# Fitting a helical minibinder to a DUF1569 domain

The site on this DUF1569 domain-containing protein from Flavobacteriaceae posed a problem of mixed chemistry. Its helices displayed aromatic and aliphatic side chains alongside arginines and glutamates, so a partner had to cover greasy surface while accommodating charges that are costly to strip of water.

Target sequence: MSAQMMIEHLEYTYKIASGEIQDFEISTAEDILEKVHATLYNYKKMPKEYDFPLMKKAGEGELKHDNLEMAKVKMLEARQTYLEFFKDNPDAKTKNVVFGELNGFEWYLLERKHLNHHFEQFGLI

Starting binder, 67 residues: MSKFVKEIIRLINQEDYDEAEEKTIAKIEEMEKAGDDKARIEYLKGILFFLQLLMKTYKIFVLGENN

Co-folded model of the target and the binder:
């Protein structure tokens, strides 16, 4: 995964976290959703099939921005919106396609899992 | 490098972000002084960038700067 692809994935994730993008259904079966949701609270690696289901459904593994610097700007804007959303709405929850309804702390737990996964990709180089 | 990145991940999972940041900065400086491969240095700078973003999120949602 290129650096720009990872940045644009984060941008998209922050737009979901802030509630900007919520026009999808939770894909995890209702009878296992609680168990899947609980995995946010452990340190196990996130399965690869969880990384890209929303991006693939949107038809985008394609880059949206002209270059890495523009992608960084847009990602940081989306991140700021996400942080402000939960600052202003501390009891809110927004949907994630795999893990269900997440509050701000749970979005942080997911961010940590995502970044650790990508750090392993960097370490292979 | 693989061992180094695994150590940074271990520190992140322990929420020892200060040590993770310090070690990453020091590693970048060491590699720059040694004239190491530029692509590897840039990737480690990418790790530092995301680590610093995660530190800020941690301060908000875990340390309760808004609670």
């Amino acid at each position: 995964m290129s650096a720009q692809m990872m940045i644009e994935h984060l941008e998209y994730t922050y737009k979901i976290a802030s509630g900007e993008i919520q026009d999808f259904e939770i894909s995890t079966a209702e009878d296992i959703l609680e168990k899947v949701h609980a995995t946010l609270y452990n340190y196990k690696k996130m399965p690869k099939e969880y990384d890209f289901p929303l991006m693939k459904k949107a038809g985008e593994g394609e880059l949206k921005h002209d270059n890495l610097e523009m992608a960084k700007v847009k990602m940081l804007e989306a991140r700021q919106t996400y942080l402000e959303f939960f600052k202003d709405n501390p009891d809110a929850k927004t949907k994630n396609v795999v893990f269900g309804e997440l509050n701000g702390f749970e979005w942080y737990l997911l961010e940590r899992k995502h970044l650790n996964h990508h750090f392993e990709q960097f370490g292979l180089i | 490098m693989s061992k180094f990145v695994k150590e940074i991940i271990r520190l992140i999972n322990q929420e020892d972000y200060d040590e993770a940041e310090e070690k990453t900065i020091a590693k970048i400086e060491e590699m720059e002084k040694a004239g190491d491969d530029k692509a590897r240095i840039e990737y480690l700078k990418g790790i530092l960038f995301f680590l610093q973003l995660l530190m800020k999120t941690y301060k908000i949602f875990v340390l309760g700067e808004n609670n």

The binder's third helix made most of the contacts, reaching from target Phe122 at one end to target Phe86 and Phe105 at the other, while its first helix lay against target Phe119. All structures and outcomes here were computed, and none was confirmed by experiment.

## 1. Ile12Arg + Leu54Lys + Tyr58Glu

Predicted affinity was much lower with Ile12Arg + Leu54Lys + Tyr58Glu than for the starting design. Binder Ile12 and Leu54 had both rested against target Arg112, and Tyr58 against target Tyr108. The variant could not be placed reliably, though new positive charges beside that arginine were a plausible liability.

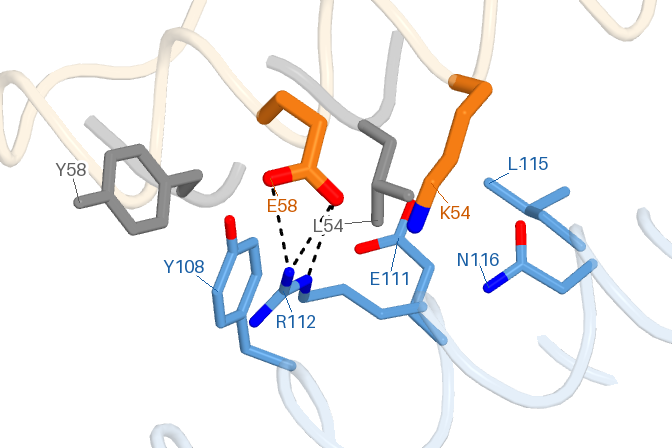
Leu54Lys and Tyr58Glu, with old side chains gray and new ones orange, beside target Tyr108, Glu111, Arg112 and Leu115 in blue. In every panel, a dashed line is a polar contact in that particular model; the description keeps to bonds found in a majority of the models.

## 2. Arg40Tyr + Phe50Met + Leu53Pro

The calculation disfavored Arg40Tyr + Phe50Met + Leu53Pro. Methionine lacked the phenylalanine's contacts with target Ile7 and Phe119, while proline gave up target Met75 and Leu76 and may have strained the third helix. Binder position 40 made no consistent contact in either form.

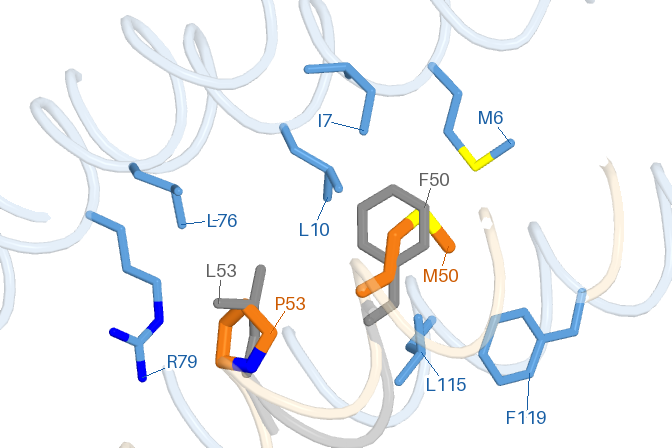
Phe50Met and Leu53Pro near target Ile7, Leu76, Arg79 and Phe119.

## 3. Ser2Tyr + Lys56Asp

Ser2Tyr + Lys56Asp left predicted affinity essentially unchanged, and the starting design was kept. The tyrosine reached target Leu124, while binder position 56 only grazed target Arg79 with either charge. Both positions appeared peripheral.

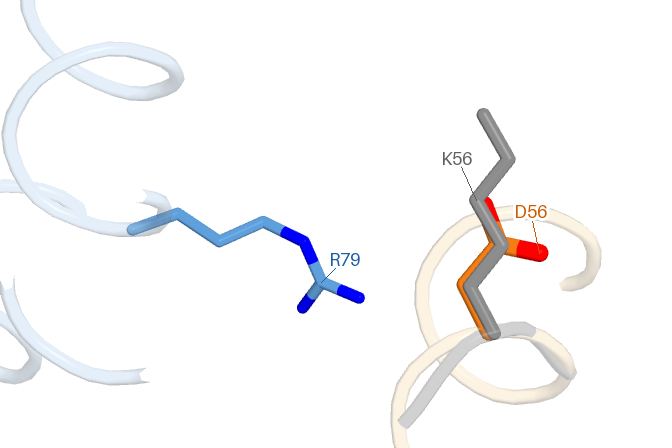
Lys56Asp beside target Arg79.

## 4. Ser2Leu + Glu15Val + Phe50Tyr

Ser2Leu + Glu15Val + Phe50Tyr was strongly disfavored by the calculation. Valine removed the binder loop's salt bridge to target Arg112, and tyrosine lost contact with target Met6, Ile7 and Leu10, perhaps because its hydroxyl suited that nonpolar patch poorly. The leucine found no lasting partner.

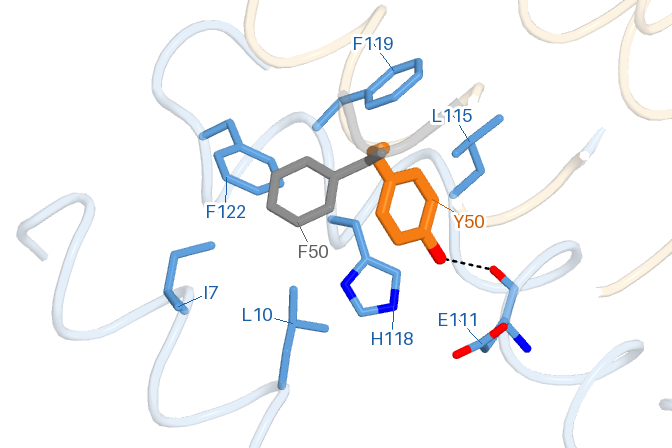
Phe50Tyr among target Ile7, Leu10, Leu115 and Phe119.

## 5. Leu53Val + Phe61Lys

With Leu53Val + Phe61Lys, predicted affinity was far lower. Binder Leu53 had covered target Met75, Leu76 and Arg79, and Phe61 had nestled among target Tyr82, Leu83, Phe86 and Gly104. No dependable arrangement emerged for the variant, so a loss of hydrophobic packing could only be inferred.

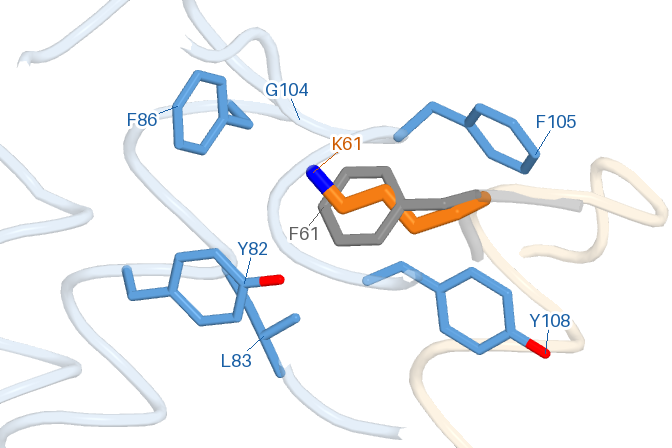
Phe61Lys near target Tyr82, Leu83, Phe86 and Gly104.

## 6. Tyr43Ile + Thr57Ser

Predicted affinity was higher with Tyr43Ile + Thr57Ser, which became the running best. Isoleucine preserved the contacts with target Phe122 and Ile125. Serine kept the hydrogen bond to target Arg79 and also bonded to target Glu111, possibly because losing the methyl freed its hydroxyl to turn. Neither replacement was tested alone.

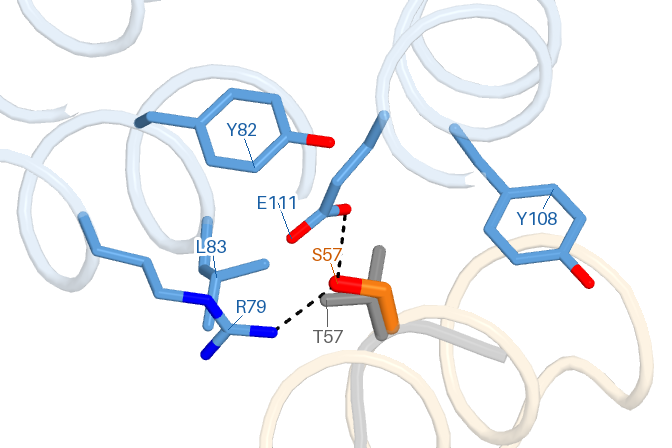
Thr57Ser with target Arg79, Tyr108 and Glu111.

## 7. Ile9Leu + Tyr58Lys

Against the new running best, Ile9Leu + Tyr58Lys had much lower predicted affinity. Leucine retained the same neighbors, but nearby binder Asn13 lost its hydrogen bond to target Asn116. Lysine still touched target Tyr108, though a flexible, charged chain was probably a poor substitute for a ring.

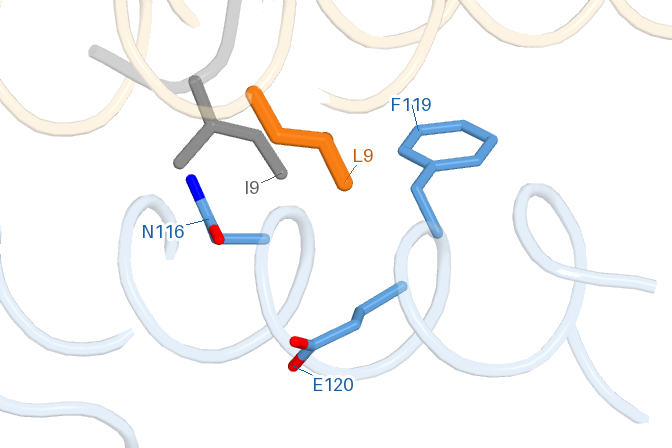
Ile9Leu against target Asn116, Phe119 and Glu120.

## 8. Asn13Gln + Ser57Ile

Asn13Gln + Ser57Ile was disfavored by the calculation. The longer amide no longer hydrogen-bonded to target Asn116. Isoleucine reached target Tyr14 and Tyr82 but could not bond to target Arg79 or Glu111, suggesting that extra packing did not repay the lost polar interactions.

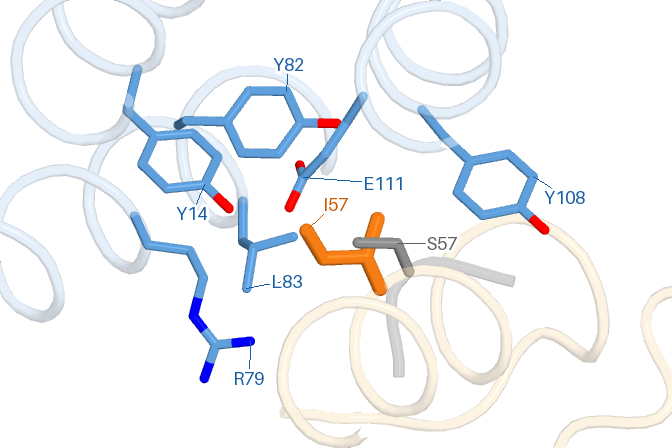
Ser57Ile among target Tyr14, Arg79, Tyr82 and Glu111.

## 9. Leu53Ile + Val62Asn

Leu53Ile + Val62Asn gave lower predicted affinity. Isoleucine exchanged target Leu76 for Met75 and kept the backbone hydrogen bond with target Arg79. Asparagine withdrew from target Phe105 and Tyr108, presumably leaving exposed the aromatic surface that valine had covered.

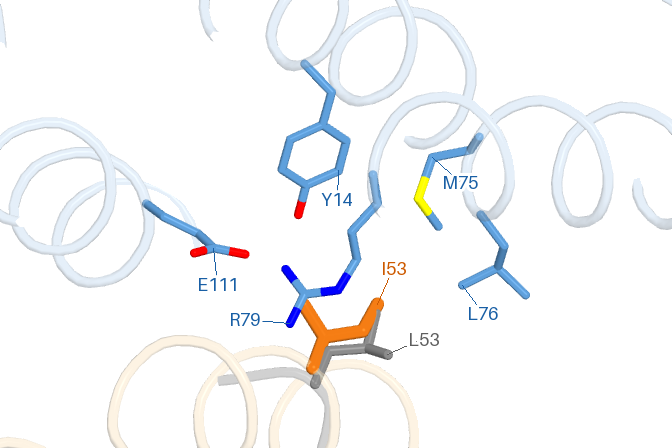
Leu53Ile beside target Met75, Leu76 and Arg79.

## 10. Arg40Asp + Phe61Val

For Arg40Asp + Phe61Val, predicted affinity was lower. Valine still met target Gly104 and Tyr108 but seemed too short to reach target Tyr82, Leu83 and Phe86. Aspartate lost the arginine's glancing contact with target Ile125.

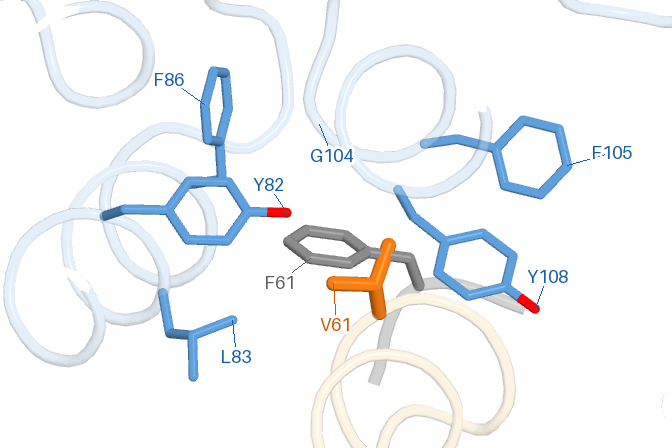
Phe61Val with target Tyr82, Leu83, Phe86 and Tyr108.

## 11. Ile12Leu + Tyr17Thr + Arg40Tyr

The calculation heavily disfavored Ile12Leu + Tyr17Thr + Arg40Tyr. Leucine stayed on target Phe119 but left target Arg112, and threonine lost the hydrogen bond from the binder's second helix to target Tyr108. The new tyrosine engaged nothing consistently, so it apparently offered no compensation.

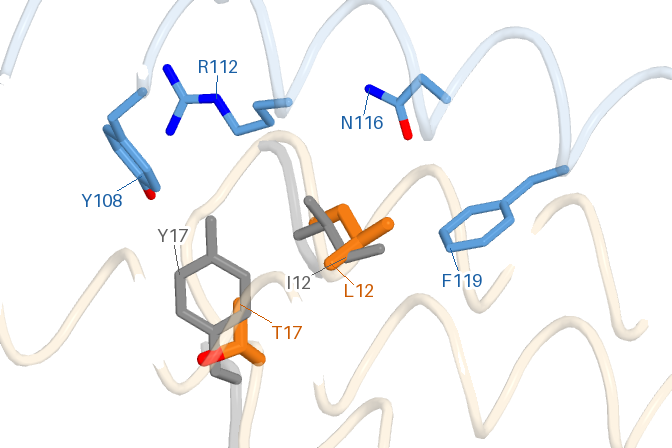
Ile12Leu and Tyr17Thr near target Tyr108, Arg112 and Phe119.

## 12. Lys56Gln + Ser57Met + Tyr58Asn

Predicted affinity was much lower after Lys56Gln + Ser57Met + Tyr58Asn. Glutamine formed a hydrogen bond to target Arg79, as did asparagine to target Tyr108. These gains seemed to be outweighed by losing the tyrosine ring and the serine's bonds to target Arg79 and Glu111.

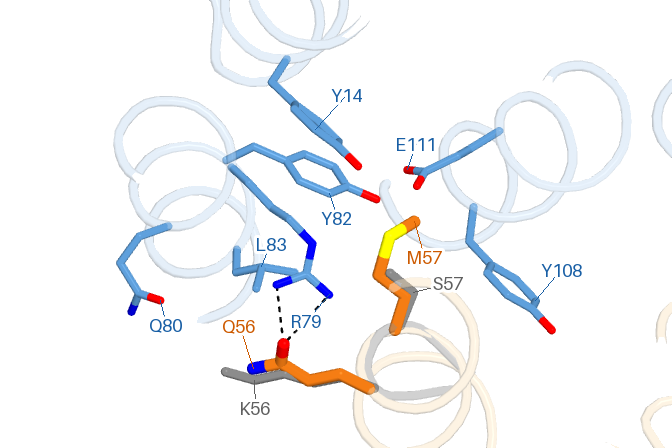
Ser57Met and Lys56Gln beside target Arg79, Tyr82, Tyr108 and Glu111.

## 13. Ile12Thr + Leu54Arg + Phe61Leu

Ile12Thr + Leu54Arg + Phe61Leu was sharply disfavored by the calculation. Arginine formed a salt bridge with target Glu111 but sat close to target Arg112, where repulsion could have offset it. Threonine traded packing against target Arg112 and Phe119 for a hydrogen bond to target Asn116, and leucine fell short of target Phe86 and Gly104.

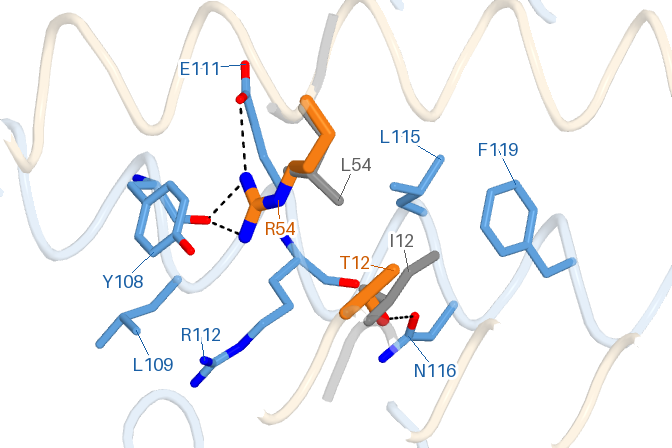
Leu54Arg and Ile12Thr with target Glu111, Arg112, Asn116 and Phe119.

## 14. Ile43Tyr + Ile47Ala + Phe49Leu

With Ile43Tyr + Ile47Ala + Phe49Leu, predicted affinity was much higher, and this variant became the running best. The restored tyrosine now reached target Met1, Ser2, Met6 and Gln121 and hydrogen-bonded to target His118. Alanine stayed against target Phe119, which binder Phe4 and Ile8 also met, and leucine touched target Lys72 as well as Met75.

The same tyrosine had lacked those extra contacts in the starting design. Its smaller neighbors may therefore have let the binder settle differently, although the separate contributions were not resolved.

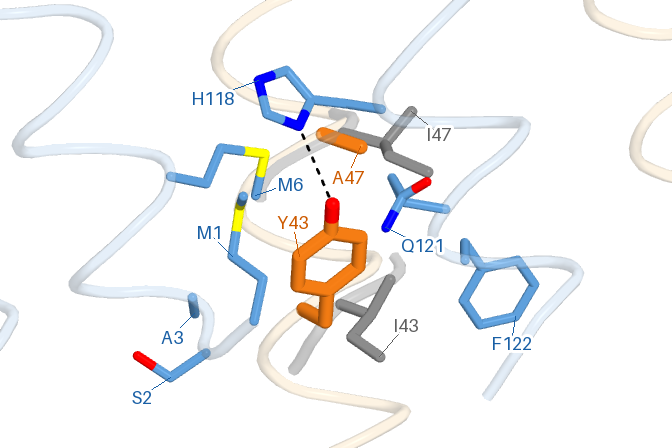
Ile43Tyr and Ile47Ala near target Met1, Met6, His118 and Phe122, with the old binder superimposed on the new pose.

## 15. Ile12Leu + Leu44Phe + Tyr58Arg

Ile12Leu + Leu44Phe + Tyr58Arg had far lower predicted affinity than that running best. Leucine exchanged target Arg112 for Asn116, and binder positions 4, 5 and 44 all lost target Phe119, suggesting looser packing around that ring. Arginine remained against target Tyr108 but offered no aromatic ring.

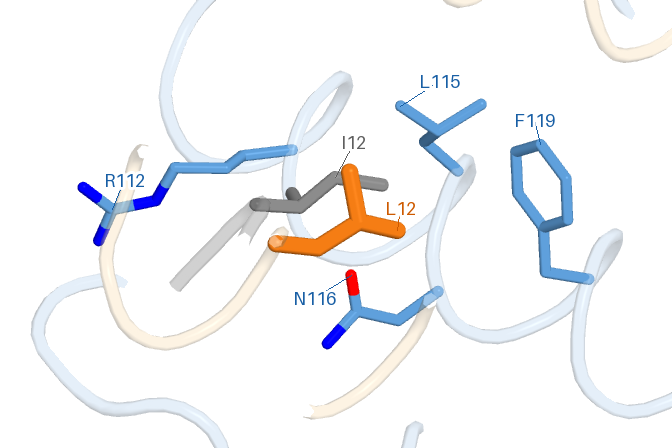
Ile12Leu among target Arg112, Leu115, Asn116 and Phe119.

## 16. Tyr43Phe + Tyr58Ile

The calculation disfavored Tyr43Phe + Tyr58Ile. Phenylalanine kept the tyrosine's packing partners but had no hydroxyl to bond with target His118. Isoleucine still touched target Tyr108, so the missing bond, the missing ring at binder position 58, or both could have been responsible.

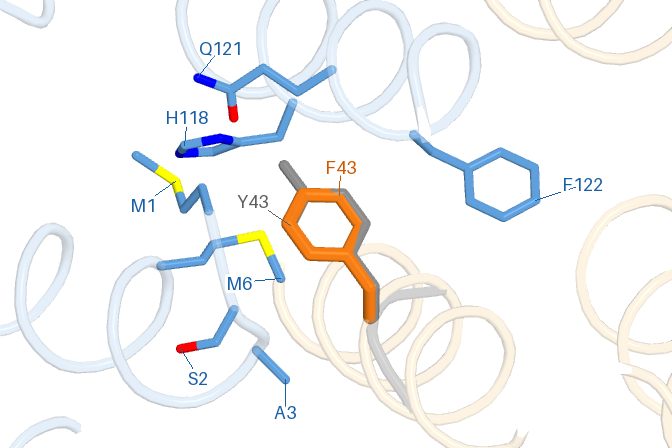
Tyr43Phe beside target Met6, His118, Gln121 and Phe122.

## The resulting design

Variant 14 was the best overall, with much higher predicted affinity than the start. Because binder position 43 had returned to tyrosine, its net replacements were Ile47Ala + Phe49Leu + Thr57Ser.

Final sequence: MSKFVKEIIRLINQEDYDEAEEKTIAKIEEMEKAGDDKARIEYLKGALLFLQLLMKSYKIFVLGENN

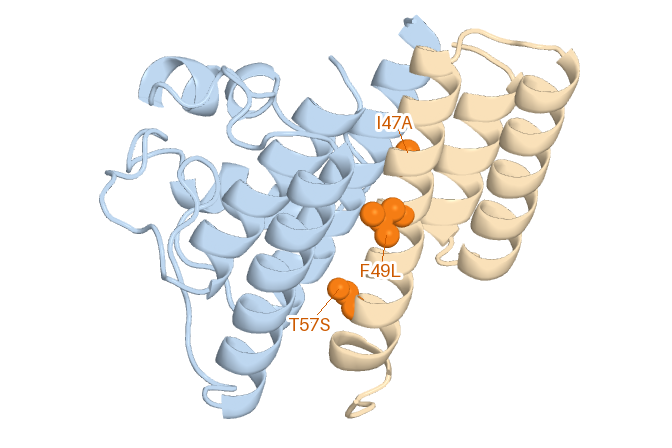
The whole final complex, with the target pale blue, the binder pale orange and side chains that differ from the start as orange spheres.

## What the predictions favored

Replacements always came in groups, so the preferences at individual positions remained inferences. The predictions favored a largely hydrophobic third helix on the binder, with Phe50 against target Leu10 and Leu115, leucines at 53 and 54, Phe61 reaching target Tyr82 and Phe86, and Tyr58 and Val62 covering target Tyr108. On the first helix, binder Ile12 spanned target Arg112 and Phe119.

The favored polar groups had specific partners: binder Ser57 with target Arg79 and Glu111, binder Asn13 with target Asn116, binder Glu15 with target Arg112, and binder Tyr17 with target Tyr108. Binder Tyr43 bonded to target His118 when accompanied by the smaller Ala47 and Leu49.

By these predictions, the changes to avoid in the binder were charge at 54 or 58, loss of the ring at 50, 58 or 61, a hydroxyl at 50, proline or beta-branching at 53, and bulky nonpolar groups at 57. Even leucine at 12 appeared only in strongly disfavored variants. The calculation favored close nonpolar packing, with polar side chains just long enough to meet their partners.